# Two Aromatics Ringed by Acid: An Antibody Against a Blautia Protein

Some binding sites ask for two kinds of chemistry at once. This one has exposed greasy and aromatic side chains that reward close, nonpolar packing, and around them sit acidic side chains that favor positive charge. A binder has to cover the first without mishandling the second.

The target is a DUF2513 domain-containing protein from Blautia, and the binder is an antibody Fv. HC is its heavy chain and LC its light chain, each numbered straight through from its first residue. Every pose and every verdict below came from computation, not from an experiment.

Target sequence: MKRNWALINSIVKTIAESDKDIFGVNDFKSAENSEEEVKYTLKLMLDRGLVFDETTRYGVVQVGQLTWMGQNYYEDKGHQKMCERL

Starting binder: VH: QVQLQESGPGLVKPSETLSLTCTVSGGSVSDELYSWGWIRQPPGKGLEWIGSILGEEFALYNPSLKSRVTISVDTSKNQFSLKMNSMTAADTAVYYCARGWGNGGGRPSRRGFNSFQYWGQGTLVTVSS VL: QSALTQPPSVSGAPGQRVAISCTGSSANIGAKNYFHWYQQLPRTAPKLLIYGNDERASGVPDRFSGSQSGTSASLVITGLQPEDEADYFCQSQIGKRYIVVFGTGTKVTVL

This is the structural model for those sequences.
């Protein structure tokens, strides 16, 4: 699978603007983004350090709130450029 | 083994700018696993976080100090630095640099986030006319 | 705007148990918080003891333990030793931006 920047930016925005503390694949899957694509994207975001790892003890992929890197990505000049890239 | 060493003037005049440098050895200041922080302690008092930097771009500051603090990285010298403007007597303290456990190196964990494992020995900065 | 409040001092005889509380305001502590603990011997830099509420840092004896309940944390020292006489600071983070906050500090005296 390849990076889906639109999905990454949508996930970042959702997490930044949500009161929830933990997110899973079901929070982001849709008719446009399959369970597999969301799972791959969450793993990519974890590996890039944008979100905290909340993966369960049994290996169910979950993410937490944005890290400092994730928050800067959302809020700063890079956020505007990256989030508008569709 | 990572080691941190503060350097800079021990005496600063009121209204002037403090400039401190932390030299990192046994590791890389550009390592995205870690954040690089400045913490101070007035004599006989508690610890106050000044700010931290992750990479060259991602700095976050104590809101009470943000207007007069800048933290930066010099990767060629393996150093990170603190500038603090408009010093007053209330800024007299021991200044520490420290490595925060944080992002990268696999997946970031909230459990250890901003735990400061390695500290410099500290440098006393006195603000006096 | 809330500090992490610790008792100014606690004391115990060698071999006894002491506990240090760290109390934060629920309004300022984020949704999921982790507390860290530091020991500071006289004229030295702080040393990480406990991270993530209850994990001992490398080389820390098992007589040191930590716990968390709500917006508060506790450090417990069992089998108190003379070398445990030091200042102890808790640490947490506030809000979605993870503003680092240290506790007010506790002096442990070994009688």

On the target, Trp68, Met69 and Phe52 form the greasy part of the site, while Asp21, Asp47, Asp53, Glu54 and Glu75 supply the acid. In the starting model, HC Phe113 and LC Tyr98 covered Phe52 and Trp68, and HC Arg107 reached the aspartates. Each mutant below was compared with the incumbent, the best design up to that point.

## 1. HC Arg107→Tyr

HC Arg107, in CDR-H3, packed on the target's Leu46 and Asp53 and formed a salt bridge with Asp47. The substitution swapped its charge for an aromatic ring. Carrying it, the binder was predicted to underperform the incumbent, which stayed in place. The model gave no reliable pose for Tyr107. Losing a positive charge beside two aspartates is a likely reason.

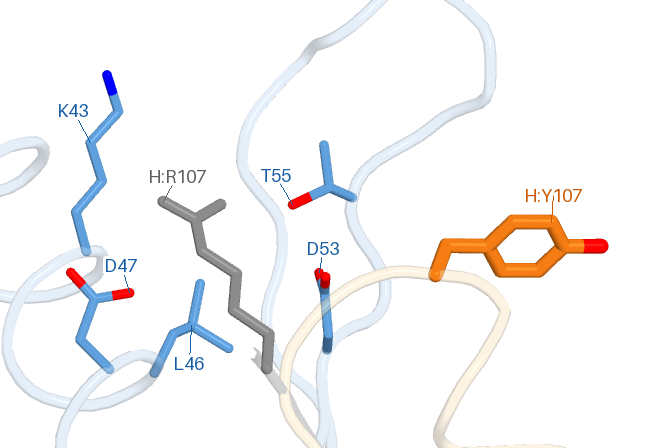
HC Arg107→Tyr laid onto the earlier design's pose, with the old side chain in gray, the new one in orange and target residues including Leu46, Asp47 and Asp53 in blue. Here and below, any dashes link polar atoms that lie close in one sampled model; the description keeps to bonds found in a majority of the models.

## 2. HC Leu33→Ser, HC Leu60→Lys and LC Ala31→Ser

HC Leu60, in CDR-H2, packed on the target's Trp68. LC Ala31, in CDR-L1, only grazed Asp21, and HC Leu33, in CDR-H1, had no steady contact. For the three together, the predicted affinity change was a gain, and this mutant became the incumbent. Lys60 kept its packing on Trp68 and added a hydrogen bond to Asn72, while neither new serine held a steady contact. The new bond may have helped, but the trial can't separate the three substitutions.

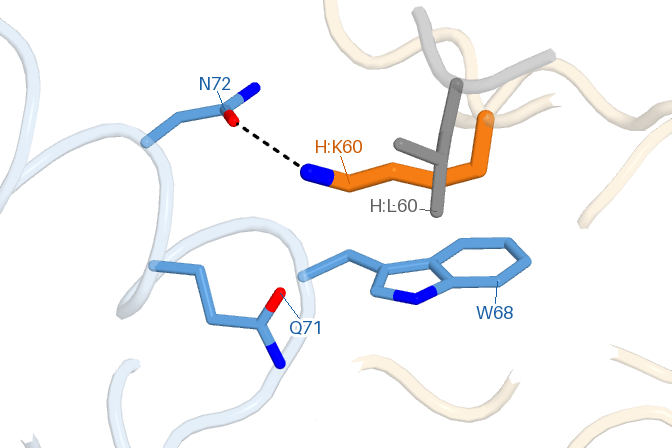
HC Leu60→Lys beside the target's Trp68, Gln71 and Asn72.

## 3. HC Arg107→Asp

Position 107 came up again, this time with a full reversal of charge. The arginine still packed on Leu46 and Asp53 and paired with Asp47. If I had to sum up this substitution in a word, it would be worse, and by a large predicted margin, so the incumbent held. No trustworthy pose emerged. An aspartate facing the target's own aspartates would probably be repelled.

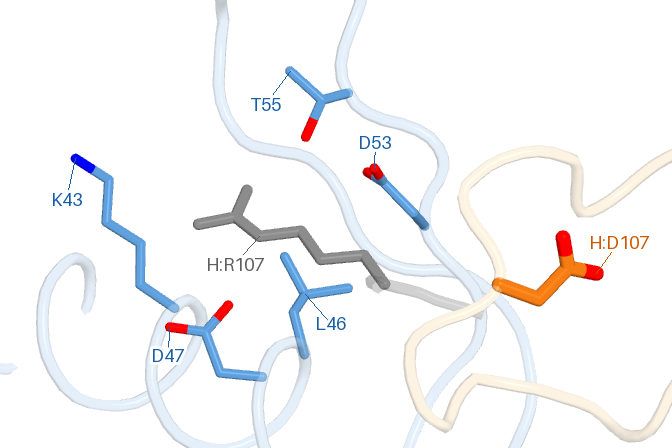
HC Arg107→Asp laid onto the earlier design's pose, near the target's Leu46, Asp47 and Asp53.

## 4. HC Gly106→Arg and LC Lys32→Arg

HC Gly106, in CDR-H3, had no steady contact with the target. LC Lys32, in CDR-L1, packed on Asp21 and formed a salt bridge with it. The binder carrying both arginines was predicted to outperform the incumbent and replaced it. HC Arg106 now packed on Asp47 and formed a salt bridge with it. LC Arg32 packed on Asp21 and Ile22, though its salt bridge was no longer seen. The extra charge near Asp47 plausibly helped, but the two substitutions were not tested apart.

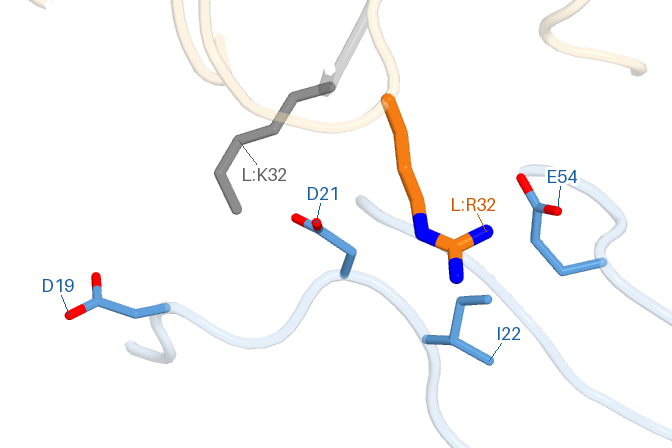
LC Lys32→Arg beside the target's Asp21, Ile22 and Glu54.

## 5. HC Arg107→Asp and HC Asn114→Gln

In the new incumbent, HC Arg107 packed on Leu46 and Asp53, formed a salt bridge with Asp53, hydrogen-bonded to Thr55 and shared a backbone-to-backbone hydrogen bond with Leu46. HC Asn114, also in CDR-H3, packed on Trp68. The pair brought a large predicted loss of affinity, and the incumbent remained. Neither new residue could be placed with confidence. Charge repulsion at Asp107 is again a fair suspicion, though Gln114 may have contributed.

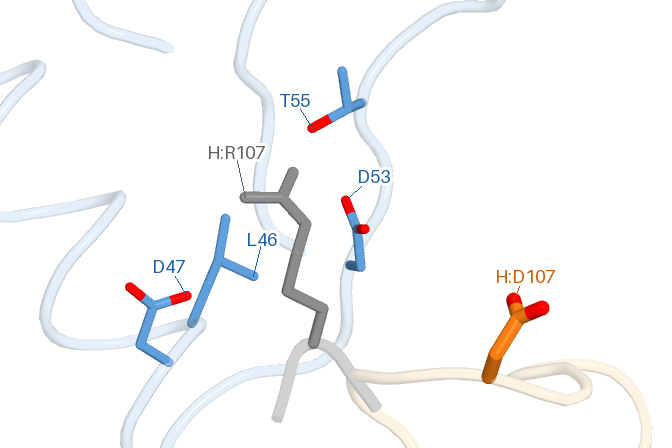
HC Arg107→Asp laid onto the earlier design's pose, near the target's Leu46, Asp47, Asp53 and Thr55.

## 6. HC Arg107→Tyr

This was the first trial's substitution, now made in a binder that also had HC Arg106. The old Arg107 contacts were those just described. In a word, the predicted result was better, and the mutant became the incumbent. Tyr107 gave up the salt bridge and the Thr55 bond, but it kept the backbone link to Leu46 and packed on Leu46, Asp47 and Asp53. Perhaps, with Arg106 supplying positive charge next door, a ring was worth more here than a second charge.

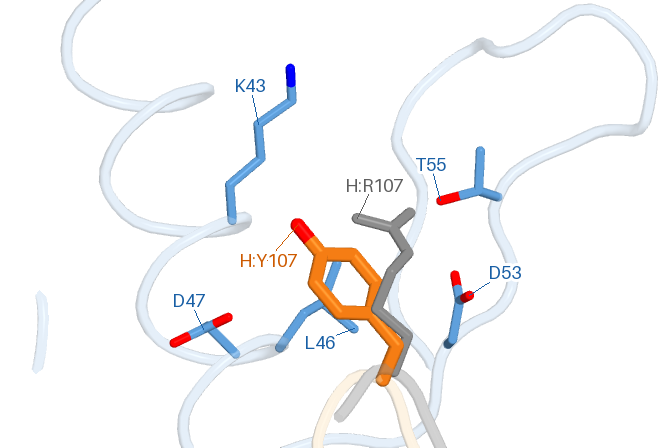
HC Arg107→Tyr beside the target's Leu46, Asp47, Asp53 and Thr55.

## 7. HC Lys60→Ser, HC Phe113→Val and LC Arg97→His

HC Lys60 packed on Trp68, and HC Phe113, in CDR-H3, packed on both Phe52 and Trp68. LC Arg97, in CDR-L3, made a hydrogen bond to Trp68 through its backbone. The triple mutant was predicted to fall far short of the incumbent, which was kept. Ser60 still touched Trp68, but Val113 reached only Phe52, and His97 made just glancing contacts. HC Asn114 also lost Trp68. Less aromatic cover is a plausible cause, with no way to apportion the blame.

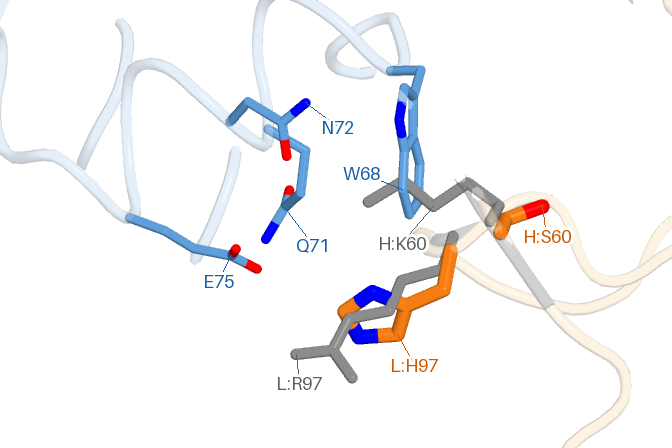
LC Arg97→His and HC Lys60→Ser beside the target's Trp68, Gln71, Asn72 and Glu75.

## 8. HC Arg106→Phe and LC Ser31→Gly

HC Arg106 packed on Asp47 and held a salt bridge with it, while LC Ser31 had no steady contact. Predicted affinity showed a large loss, and the incumbent stayed. Phe106 still packed on Asp47, but a neutral ring can't form a salt bridge, which may be what hurt. Gly31 merely brushed Asp21, and LC Lys96 lost a hydrogen bond to the backbone of Ile15.

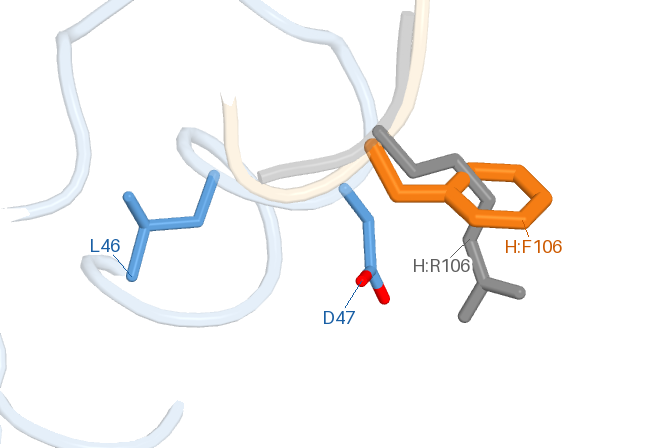
HC Arg106→Phe beside the target's Leu46 and Asp47.

## 9. HC Lys60→Tyr and HC Tyr107→Arg

HC Lys60 packed on Trp68. HC Tyr107 packed on Leu46, Asp47 and Asp53 and kept its backbone bond to Leu46. Summed up in a word, the pair was much worse by prediction, and the incumbent carried on. Neither replacement settled into a dependable position, so the contacts offer no explanation, and the two effects can't be separated.

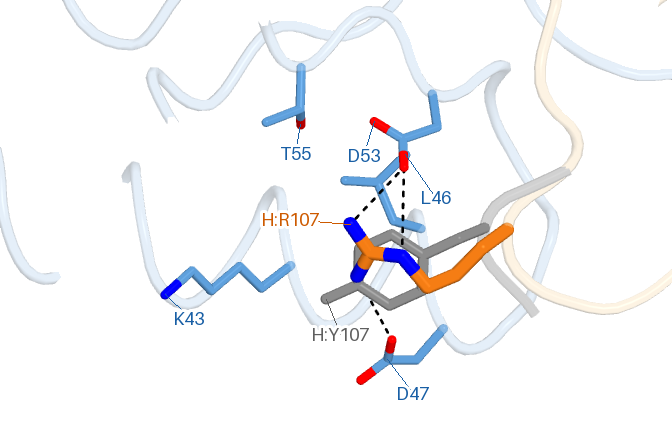
HC Tyr107→Arg beside the target's Leu46, Asp47, Asp53 and Thr55.

## 10. HC Glu32→Ile, HC Pro108→Ser and LC Ser31→Glu

HC Glu32, in CDR-H1, formed a salt bridge with the target's Arg85. HC Pro108, in CDR-H3, packed on Gly49, Phe52 and Thr67 and shared a backbone-to-backbone hydrogen bond with Asp53. LC Ser31 had no steady contact. This mutant was predicted to bind far less well than the incumbent, which stayed. With no confident placement for any of the three, blame can't be assigned. One possible contributor is the negative charge LC Glu31 brought near Asp21.

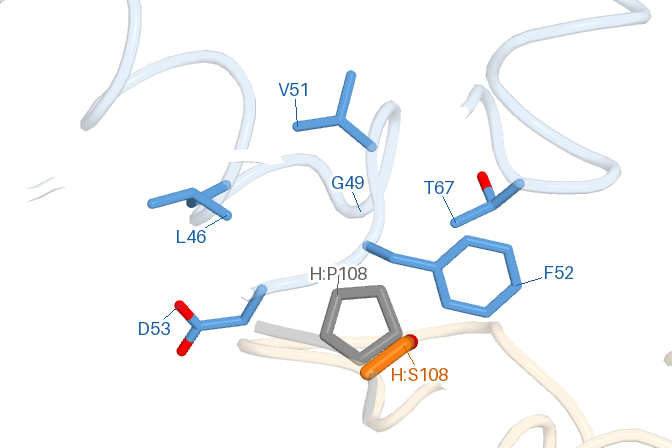
HC Pro108→Ser beside the target's Gly49, Phe52, Asp53 and Thr67.

## 11. LC Tyr98→Thr

LC Tyr98, in CDR-L3, packed on Phe52 and Trp68. Swapping it for threonine, with nothing else changed, produced a large predicted loss, and the incumbent held. Thr98 only skimmed Trp68. Elsewhere, HC Phe58 lost Met69 and HC Asn114 lost Trp68, while HC Lys60 gained a salt bridge with Glu75. The small side chain probably could not replace the ring's contact area.

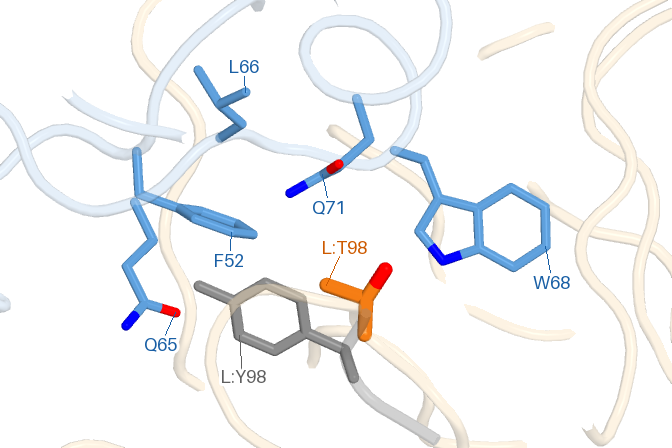
LC Tyr98→Thr beside the target's Phe52, Gln65, Leu66 and Trp68.

## 12. HC Gly105→Asn and HC Tyr107→Arg

HC Gly105, in CDR-H3, lightly touched Leu46 and Gly49, and HC Tyr107 made the contacts listed earlier. In a word, the predicted outcome was worse, by a wide margin, and the incumbent was retained. Yet Arg107 kept the backbone bond to Leu46, formed salt bridges with Asp47 and Asp53 and hydrogen-bonded to Thr55, while Asn105 touched the same residues as the glycine. The contacts don't explain this loss.

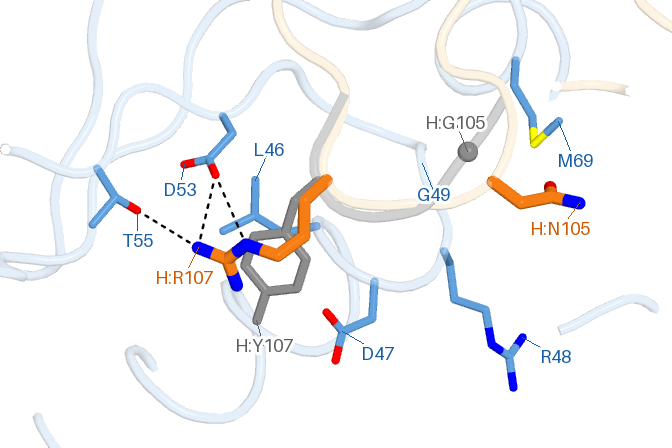
HC Tyr107→Arg and HC Gly105→Asn beside the target's Leu46, Asp47, Gly49, Asp53 and Thr55.

## 13. HC Phe58→Gln and HC Phe113→Gly

HC Phe58, in CDR-H2, packed on Met69, Asn72 and Met82, and HC Phe113 covered Phe52 and Trp68. Without the two rings, the binder was predicted to do far worse than the incumbent, which stayed. No firm pose was available for either replacement. The likely reason is lost nonpolar surface, shared between the two positions in unknown proportion.

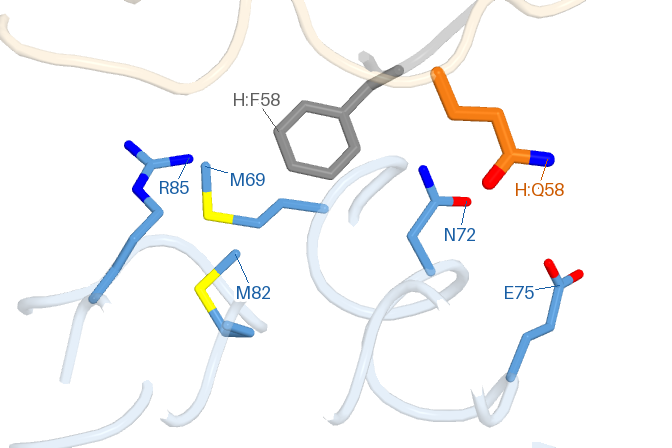
HC Phe58→Gln laid onto the earlier design's pose, near the target's Met69, Asn72 and Met82.

## 14. HC Arg106→Tyr, HC Arg110→Lys and LC Tyr98→Phe

HC Arg106 paired with Asp47, HC Arg110, in CDR-H3, packed on Phe52, and LC Tyr98 packed on Phe52 and Trp68. The predicted affinity change was a heavy loss, leaving the incumbent untouched. The model placed none of the three reliably. Removing the charge at 106 may have mattered, but this trial can't show whether the milder changes at 110 and 98 did harm.

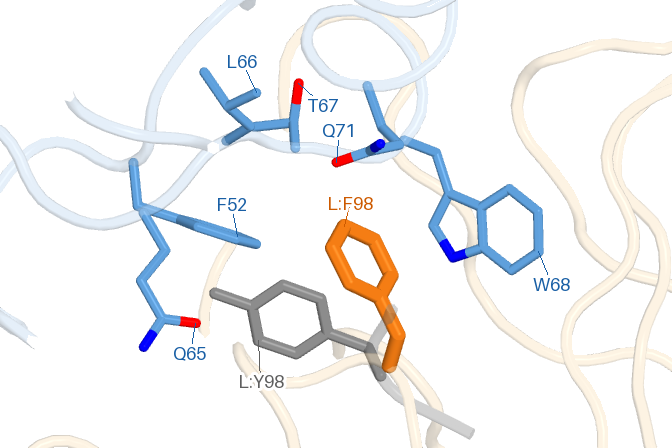
LC Tyr98→Phe beside the target's Phe52, Gln65, Thr67 and Trp68.

## 15. HC Phe113→Ala and LC Asn33→Lys

HC Phe113 still bridged Phe52 and Trp68, and LC Asn33, in CDR-L1, had no steady contact. In a word, the pair was predicted to be worse, again by a large margin, and the incumbent stayed. Ala113 held no steady contact, nor did Lys33. HC Phe58 also lost Met69, and HC Asn114 lost Trp68. The missing ring is the likelier culprit, though Lys33 was not ruled out.

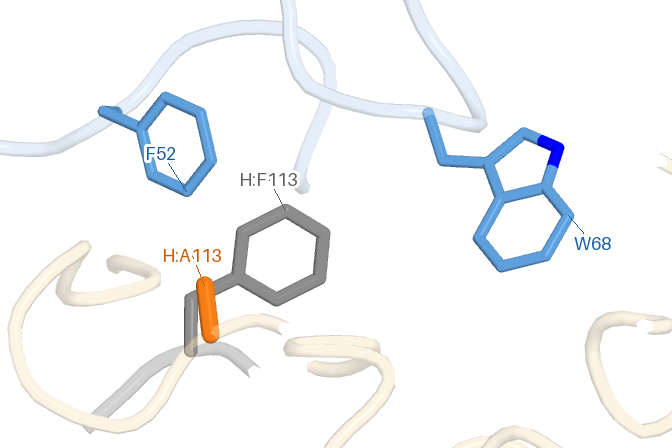
HC Phe113→Ala beside the target's Phe52 and Trp68.

## 16. HC Glu32→Leu and HC Asn103→Gly

HC Glu32 formed a salt bridge with Arg85, and HC Asn103, in CDR-H3, packed on Phe52 and Thr67. The double mutant was predicted to outperform the incumbent and took its place. Leu32 packed on Met69 in exchange for the salt bridge, while Gly103 made only slight contact with Phe52 and Thr67. Matching a greasy side chain to Met69 may account for the gain, but the glycine's share is unknown.

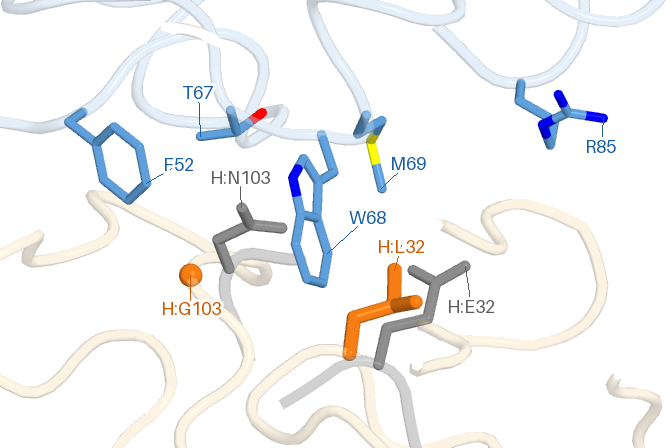
HC Asn103→Gly and HC Glu32→Leu beside the target's Phe52, Thr67, Met69 and Arg85.

## 17. HC Arg110→Gln and HC Asn114→Leu

HC Arg110 packed on Phe52 and formed a salt bridge with Glu54, and HC Asn114 packed on Trp68. Together, the substitutions cost a great deal of predicted affinity, and the incumbent stayed. Gln110 made several new hydrogen bonds, including to the backbone of Asp21 and Gln65, and Leu114 still touched Trp68. However, HC Trp49 lost Trp68 and HC Phe58 lost Met69. Loss of the charge pairing with Glu54 is one possible reason.

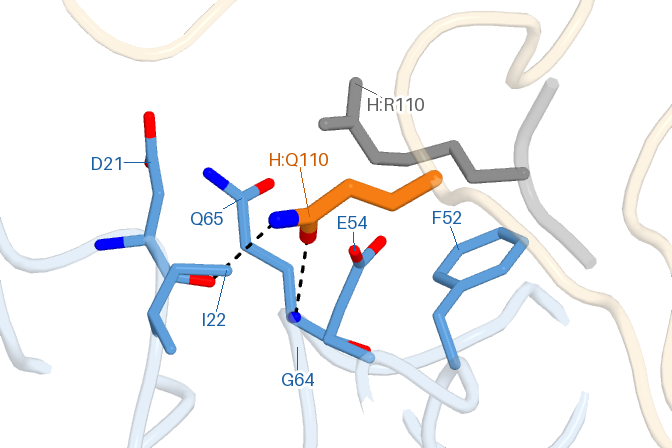
HC Arg110→Gln beside the target's Asp21, Phe52, Glu54 and Gln65.

## 18. HC Phe58→Val and HC Phe113→Ile

HC Phe58 packed on Met69 and Asn72, and HC Phe113 on Phe52 and Trp68. With both rings exchanged for branched aliphatic side chains, the binder was predicted to underperform the incumbent badly. Val58 had no steady contact and Ile113 kept only Phe52, while HC Trp49 and HC Asn114 both lost Trp68. The smaller side chains probably covered too little surface.

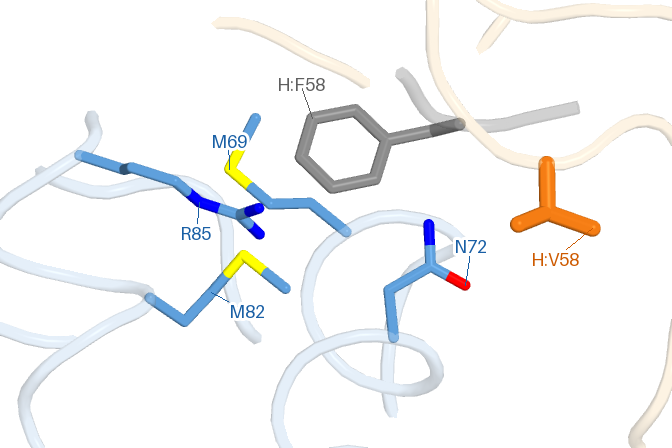
HC Phe58→Val beside the target's Met69, Asn72 and Met82.

## The best design and what this target wants

The best design overall was the mutant with HC Leu32 and HC Gly103, which also carried every earlier substitution that had been kept. It was predicted to be far better than the starting binder.

Final binder: VH: QVQLQESGPGLVKPSETLSLTCTVSGGSVSDLSYSWGWIRQPPGKGLEWIGSILGEEFAKYNPSLKSRVTISVDTSKNQFSLKMNSMTAADTAVYYCARGWGGGGRYPSRRGFNSFQYWGQGTLVTVSS VL: QSALTQPPSVSGAPGQRVAISCTGSSANIGSRNYFHWYQQLPRTAPKLLIYGNDERASGVPDRFSGSQSGTSASLVITGLQPEDEADYFCQSQIGKRYIVVFGTGTKVTVL

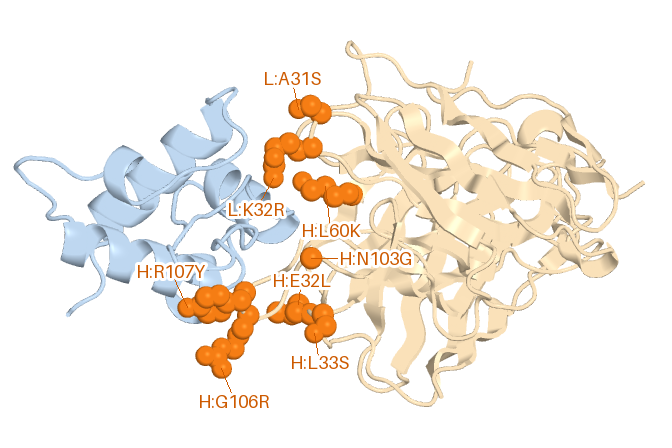
The whole final complex, with the target in pale blue, the binder in pale orange and the side chains that differ from the start as orange spheres.

The predictions favor aromatic cover over Phe52, Trp68 and Met69. LC Tyr98 has the clearest support, since threonine alone was very costly there. HC Phe113 lost out as valine, glycine, alanine and isoleucine, and HC Phe58 as glutamine and valine, though always alongside other substitutions. Leucine at HC 32 suits Met69, with the same caution.

Around that core, the predictions favor positive charge facing the acids: arginine at HC 106 for Asp47, at HC 110 for Glu54 and at LC 32 near Asp21 and Glu54. Lysine at HC 60 can pack on Trp68 while bonding to Asn72. At HC 107, tyrosine was favored only once Arg106 was present, so the value of one position can depend on its neighbor.

What to avoid is acid at HC 107, which was heavily penalized even on its own, and small side chains where the rings sit. Added contacts are no guarantee either: Arg107 regained its salt bridges alongside Asn105, and that mutant was still predicted to be much worse.